Target, a DUF6233 domain-containing protein from Streptomyces spinosisporus (possibly a single domain of it): MPPPTRFKIVHRVSGGGEEYATVHQTGCKTESGEVRWVDVHEAFVALSDGVPGCTYCRPEVELGLDVG

Starting binder, a 125-residue nanobody: DVQLVESGGGLVQPGGSLRLSCAASGRTLSNYATGWFRQAPGKEREFVVAISRRGRTVDAVSLEGRFTISRDNAKNTVYLQINSLRPEDTAVYYCASDKWRLNYVGTYEGAYDYWGQGTLVTVSS

Folding the sequences together gives this model.
Amino acid sequence: MPPPTRFKIVHRVSGGGEEYATVHQTGCKTESGEVRWVDVHEAFVALSDGVPGCTYCRPEVELGLDVG
Amino acid sequence: DVQLVESGGGLVQPGGSLRLSCAASGRTLSNYATGWFRQAPGKEREFVVAISRRGRTVDAVSLEGRFTISRDNAKNTVYLQINSLRPEDTAVYYCASDKWRLNYVGTYEGAYDYWGQGTLVTVSS
């Protein structure tokens, strides 16, 4: 029932049709949208590809990433 | 209305090469990530290689760079080049397309919404 993963990617489409996504820790409730539940590896992939991490739940810190 | 059709599978000798094609209708592949997965008998489907909407490629490290993806935008077709074929590469190869218009490239099945029927590659042992 709860997702088996530690992270999720939340996707939204703006009123102008622009698509965005943000990586969150699974329990983060700061954002709503279409969700893909992802494990550590896939969260790392998304952040490395430039999908921003949520500024509240800080998934990049949880993963130990330096996106420098 | 989105369709992906793989072709090019067949029987090949170890050490040989093969190019698979994935032709799409109902969407323009250059707007989305496209990936190749494979499923060997008795195993779970696994990621092989993918290309982002902007052309960046990611491959499974375990496959040692023997698998290369490319895209022909004029033909709305993605290719998988398989080199130095080994018997363990025997599998059904699937093309898949992401419905999200993002630059990120997923390396797991759940990142892809549209799937082809698969094409069988058999490498003689």

Residues are numbered sequentially along each chain, not by an antibody scheme. All structures and binding outcomes here are computed, and none has been measured.

The site on the target spans a helix, carrying Glu42, Val45 and Asp49, and neighboring strands, carrying Ile9, His11, Glu19, Glu34 and Arg36. The nanobody approaches mainly through CDR3. Its Trp100 lies against target Ile9, His11, Glu34 and Arg36, while Leu102, Tyr104 and Tyr108 provide further packing. Salt bridges join binder Asp98 and Asp113 to target Arg36, binder Lys99 to target Glu34, and Arg56 in CDR2 to target Asp49. Each step mutates the current lead, the best nanobody so far, and is compared with it.

Step 1, N31D+W100Y+A111L, scores below the starting design. The model cannot place this variant reliably, so its new contacts are unknown. Binder Asn31 in CDR1 had no stable contact, whereas Trp100 was hydrogen-bonded to target Glu34 and the Ala111 backbone to target Arg36. A smaller ring or a bulkier residue near Arg36 could each be responsible.

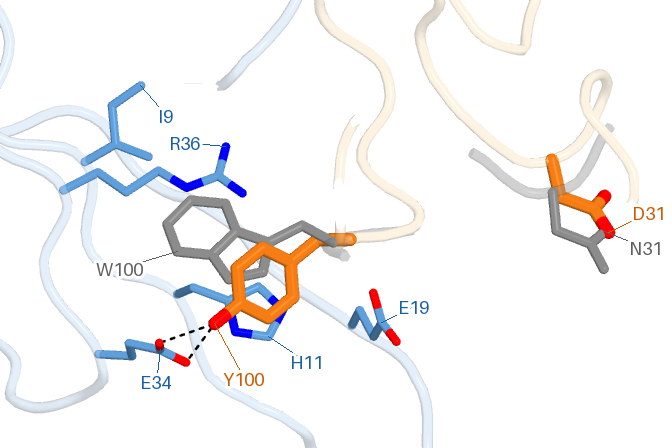
W100Y and N31D with target Ile9, His11, Glu19, Glu34 and Arg36; old side chains are gray, new ones orange and target residues blue. In every panel, a dashed line is a polar contact in that particular model; the text counts only contacts that most of the models share.

Step 2, Y108W+G110P+D113Y, is disfavored by the calculation. No dependable pose emerges. The mutations enlarge the ring that rested on target Val38 and Glu42, stiffen the CDR3 backbone near target Arg36, and remove the charge that paired Asp113 with that arginine. Their effects cannot be separated.

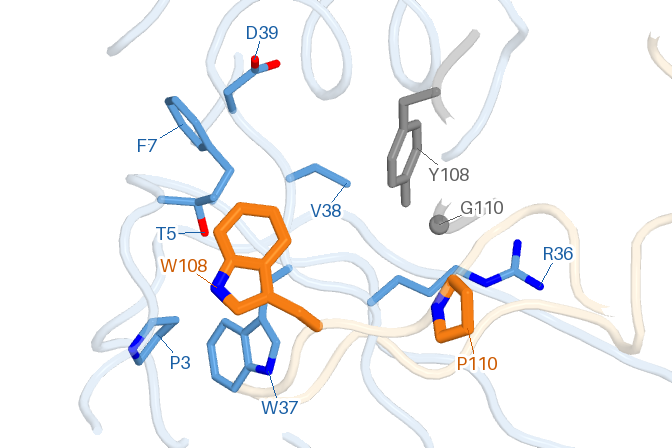
Y108W and G110P, overlaid on the earlier pose, with target Arg36, Trp37, Val38 and Asp39.

In step 3, R101E+L102M+A111Q also scores below the starting design. Its placement is uncertain. Binder Arg101 lay against target Glu19, so a glutamate there plausibly brings like charges together. However, the packing of Leu102 and the size of residue 111 change at the same time.

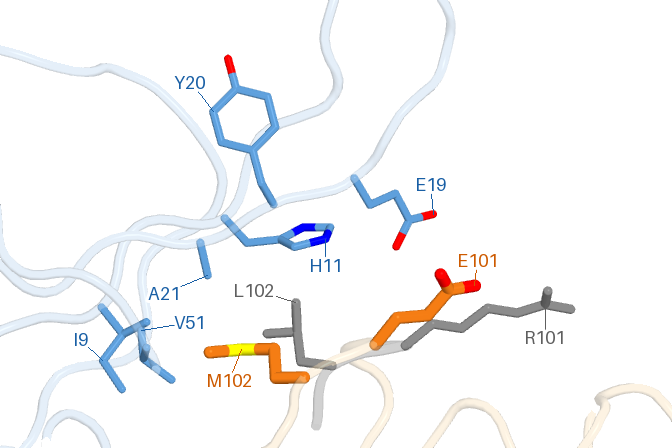
L102M and R101E with target His11, Glu19, Tyr20 and Ala21.

Step 4, V58H+Y108R+D113T, is favored by the calculation and becomes the current lead. In CDR2, Val58 made no lasting contact, but His58 packs against target Val45 and Asp49 and hydrogen-bonds to the latter. In CDR3, Arg108 gives up the tyrosine's contact with target Val38, forms a salt bridge with Glu42 and hydrogen-bonds to the Trp37 backbone.

Both new side chains suit the acidic helix, although neither is tested alone. The gain comes despite the loss of the Asp113 salt bridge and of the hydrogen bond from Trp100 to target Glu34.

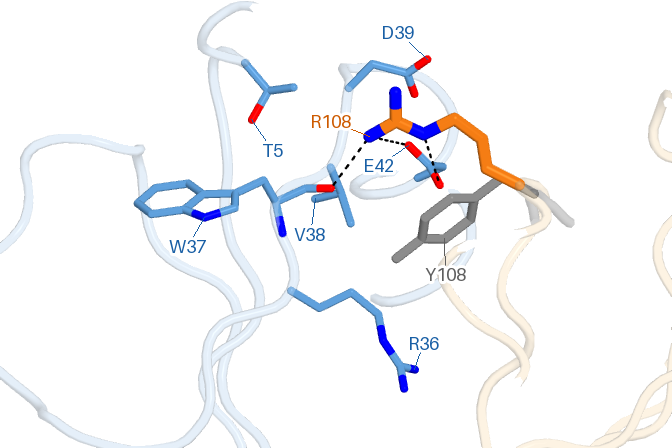
Y108R with target Trp37, Val38, Asp39 and Glu42.

Step 5, L102Y, scores far below the current lead. Binder Leu102 fitted against target His11, Glu19, Tyr20 and Ala21, and with tyrosine the model no longer settles on a pose. The likely explanation is that this spot has too little room for an aromatic ring.

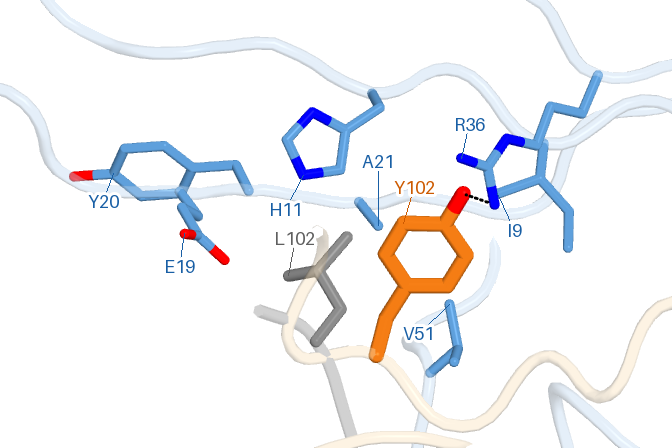
L102Y with target His11, Glu19, Tyr20 and Ala21.

The calculation favors step 6, R54N+L102T+V105A, and all three mutations are carried forward. The smaller Thr102 keeps contact with target Tyr20 and Ala21 but withdraws from His11 and Glu19. Binder Trp100 shifts away from target Val13 and Glu19, packs on Ile9 and recovers its hydrogen bond to Glu34, while Arg101 loses a salt bridge with Glu19. Asn54 only grazes target Asp49, and Ala105 retains the backbone hydrogen bond that valine made to it.

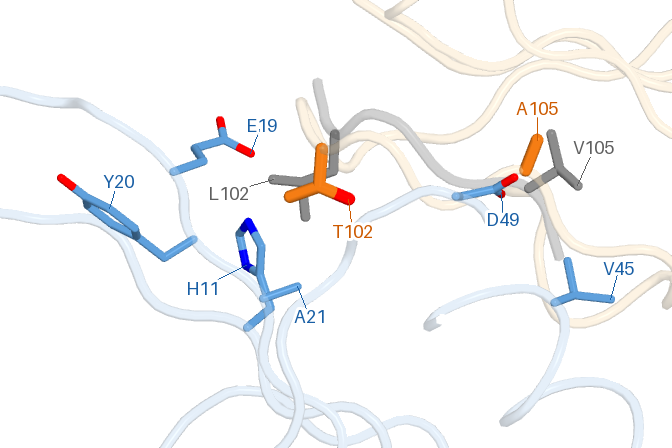
L102T and V105A with target Glu19, Tyr20, Ala21, Val45 and Asp49.

Step 7, the reversion T102L, scores below the current lead. Leucine again reaches target His11 and Glu19, but binder Trp100 leaves Ile9 and Arg36 for Arg12, Val13 and Glu19. Binder Tyr104 also loses a hydrogen bond to target Glu42. This isolates a benefit of threonine, and suggests that a compact residue at 102 matters because it lets the neighboring rings seat well.

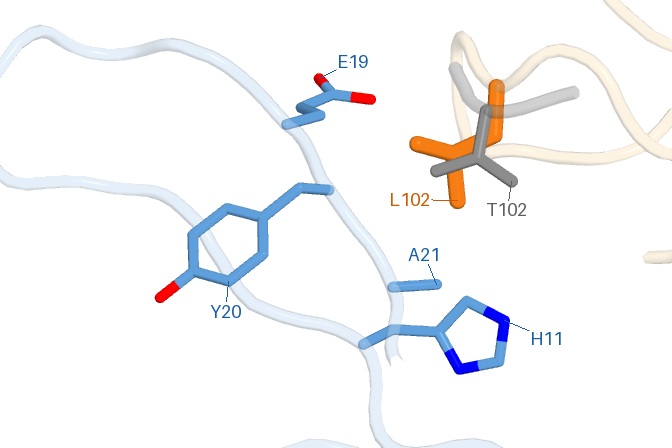
T102L with target His11, Glu19, Tyr20 and Ala21.

Step 8, K99P, is strongly disfavored. The variant has no well-defined position on the target. Proline removes the salt bridge to target Glu34 and constrains the backbone immediately before Trp100, and either effect could account for the result.

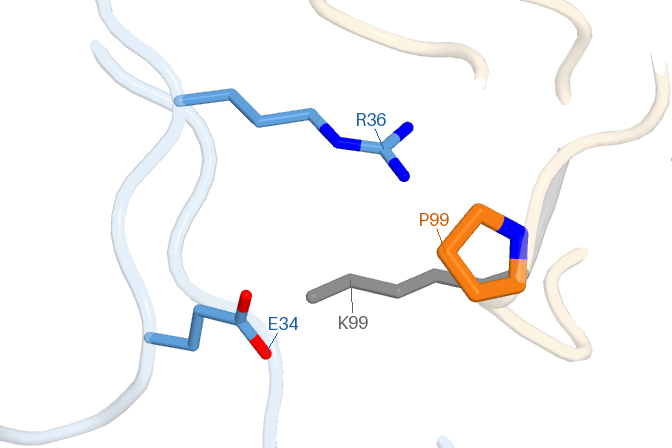
K99P with target Glu34 and Arg36.

With G110D, step 9 scores above the current lead and replaces it. Like the glycine, Asp110 makes only marginal contact with target Arg36. Elsewhere, binder Asn54 gains a hydrogen bond to the backbone of target Asp49, and Thr107 trades a hydrogen bond to target His41 for packing on Val45. Direct contacts do not explain the gain; an altered loop conformation or longer-range attraction to Arg36 is possible.

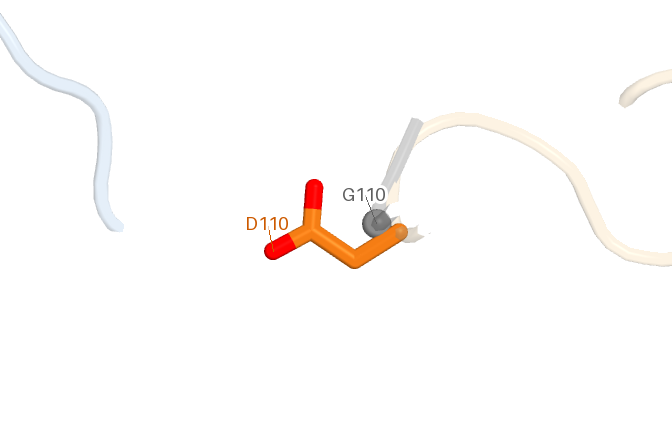
G110D, with no target residue close enough to be drawn.

Step 10, D98L+W100Y+T107R, scores far below the current lead. The model finds no convincing arrangement of the complex. Leucine cannot replace the salt bridge from Asp98 to target Arg36, and the central ring shrinks. Arginine also replaces a short side chain that hydrogen-bonded to target Glu42 and packed on Val45, so no single cause can be assigned.

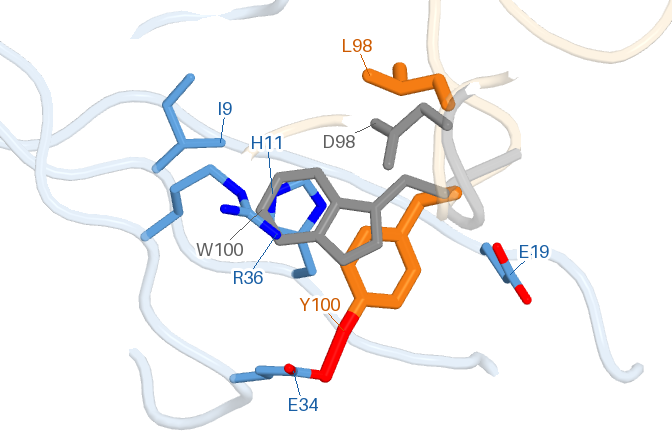
W100Y and D98L with target Ile9, His11, Glu34 and Arg36.

Step 11, W100G+T102L+R108Y, is heavily disfavored by the calculation. Again the pose is unresolved. Glycine removes the whole ring that covered the target strands, leucine at 102 was already unfavorable alone, and tyrosine cannot form the salt bridge that Arg108 now makes with target Asp39. Each is a plausible contributor.

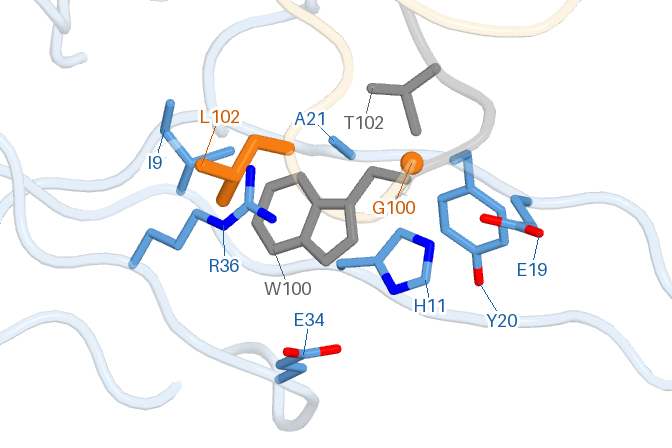
W100G and T102L, overlaid on the earlier pose, with target Ile9, His11, Tyr20, Glu34 and Arg36.

In step 12, H58V+A105V+R108Y scores far below the current lead. These mutations restore three starting residues, and the variant cannot be positioned with confidence. It lacks both the histidine that bonded to target Asp49 and the arginine that paired with target Asp39. This is consistent with a role for polar contacts around the helix, although the larger residue at 105 may also matter.

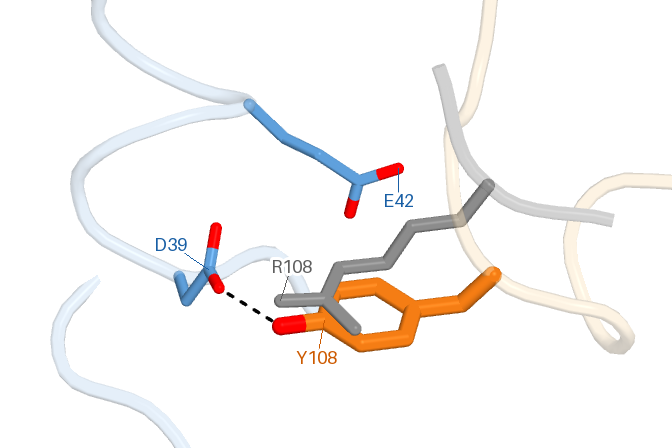
R108Y with target Asp39 and Glu42.

Step 13, D98E, is strongly disfavored. The salt bridge to target Arg36 survives. Binder Thr102 loses its packing on target Glu19, and Thr107 exchanges packing on Val45 for a hydrogen bond to His41, while Tyr104 gains contact with Val45. These modest changes do not readily explain so large a drop. The extra methylene may displace the loop, which would mean that reach matters here as well as charge.

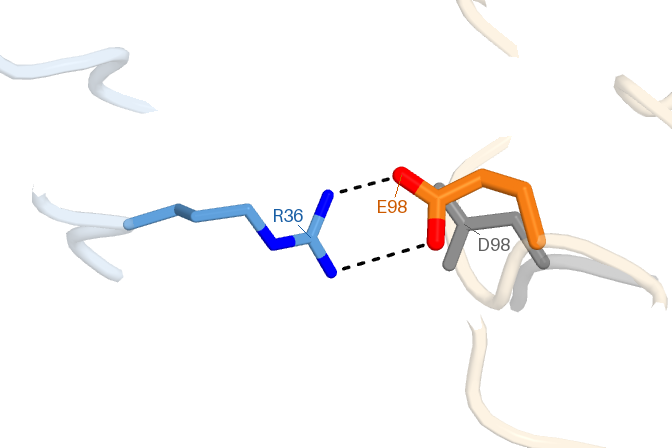
D98E with target Arg36.

Step 14, R56W+D98N+N103G, also scores far below the current lead. Arg56 had hydrogen-bonded to the backbone of target Ser48 and packed on Asp49, which Trp56 merely brushes. Neutral Asn98 does not hold target Arg36, and Gly103 loses the asparagine's contact with Asp49. Binder Trp100 again drifts from target Ile9 toward Val13 and Glu19 and loses its bond to Glu34. The interface appears to loosen at both the helix and the strands.

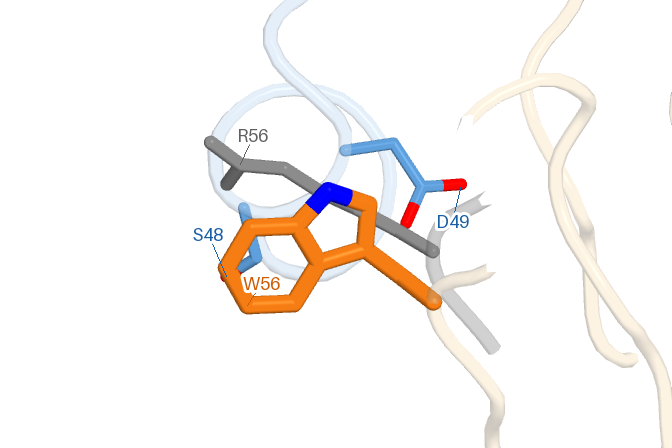
R56W with target Ser48 and Asp49.

Step 15, W100Y alone, is disfavored by the calculation. Tyrosine preserves the hydrogen bond to target Glu34 and the packing on His11 and Arg36, but does not reach Ile9. Binder Thr102 and Thr107 also lose packing, and added contacts from Arg56 and Tyr104 do not compensate. The broader indole of tryptophan probably covers this partly hydrophobic surface better.

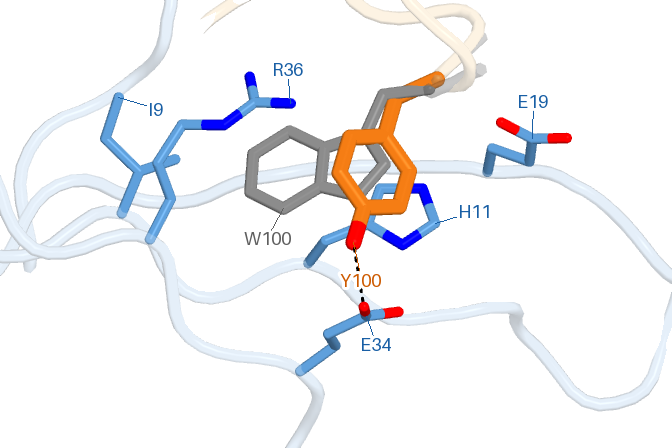
W100Y with target Ile9, His11, Glu34 and Arg36.

Step 16, D98Y+N103S+Y104K, scores far below the current lead. No trustworthy pose is obtained. Binder Tyr104 had packed on target Ile9 and Ala46 while hydrogen-bonding to Glu42, and a flexible, charged lysine seems a poor substitute on those nonpolar residues. The acid at 98 and the asparagine beside target Asp49 are replaced too, so the cause remains open.

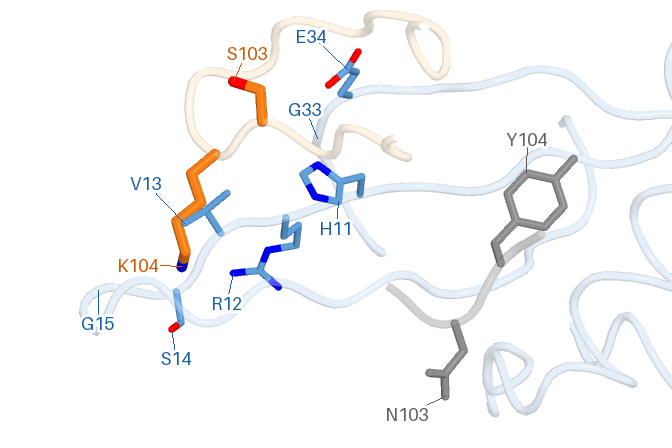
Y104K and N103S, overlaid on the earlier pose, with target His11, Arg12, Val13 and Glu34.

The calculation strongly disfavors step 17, G106F. Binder Gly106 was only in glancing contact with target Glu42, yet the phenylalanine variant has no reliable placement. The loop may need a backbone shape that glycine permits, or there may be no space for a ring beside the helix. A residue with little direct contact is therefore not necessarily free to change.

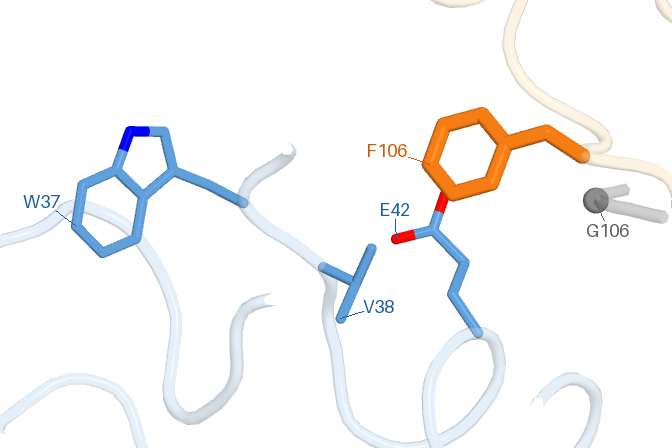
G106F with target Trp37, Val38 and Glu42.

Step 18, S52T+N54G+D98Y, scores below the current lead. Tyr98 replaces the salt bridge with packing on target Arg36 and His11 and a hydrogen bond to His11, while binder Trp100 loses contact with Ile9 and Arg36. In CDR2, Thr52 packs on target Asp49 and Arg56 forms a salt bridge with it, but Gly54 loses the bond to its backbone. The new contacts seem not to offset these losses.

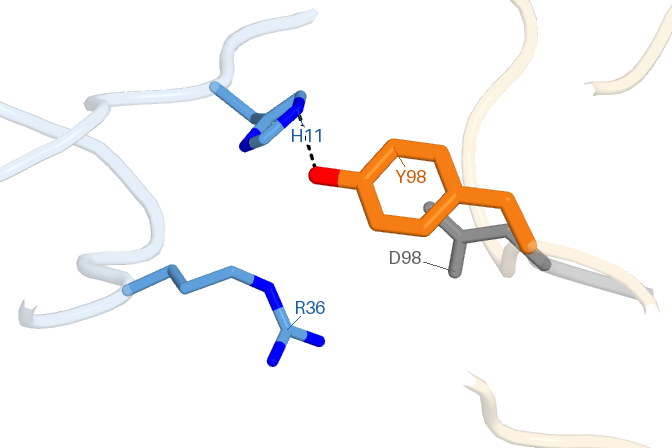
D98Y with target His11 and Arg36.

The best design overall is the lead from step 9, which carries R54N+V58H+L102T+V105A+Y108R+G110D+D113T. It scores far above the starting nanobody, and its predicted interface is of moderate confidence.

Final sequence: DVQLVESGGGLVQPGGSLRLSCAASGRTLSNYATGWFRQAPGKEREFVVAISRNGRTHDAVSLEGRFTISRDNAKNTVYLQINSLRPEDTAVYYCASDKWRTNYAGTREDAYTYWGQGTLVTVSS

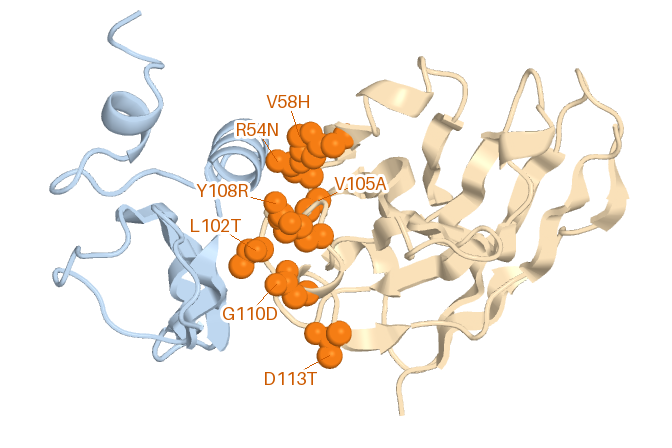
The final complex, with the target in pale blue, the binder in pale orange and side chains that differ from the start as orange spheres.

On the target strands, the predictions favor tryptophan at binder position 100, spanning Ile9, His11, Glu34 and Arg36. They favor flanking it with a short acid at 98 for target Arg36, lysine at 99 for target Glu34 and a compact threonine at 102 against target Tyr20 and Ala21. Aspartate is preferred to glycine at 110, for reasons the contacts leave unclear.

Around the acidic helix, the favored design presents hydrogen-bond donors and positive charge. Binder Asn54, Arg56, His58, Asn103 and the Ala105 backbone gather around target Asp49, Tyr104 and Thr107 bond to target Glu42, and Arg108 pairs with target Asp39. Support for these residues comes from contacts and combined mutations, so their individual contributions are less certain.

The calculations argue against larger residues at 102, a smaller ring at 100, proline at 99 and a bulky ring at 106. They also disfavor every variant that replaces Asp98, even with glutamate. More generally, they favor keeping the fit of CDR3 intact over adding contacts that move Trp100 away from target Ile9.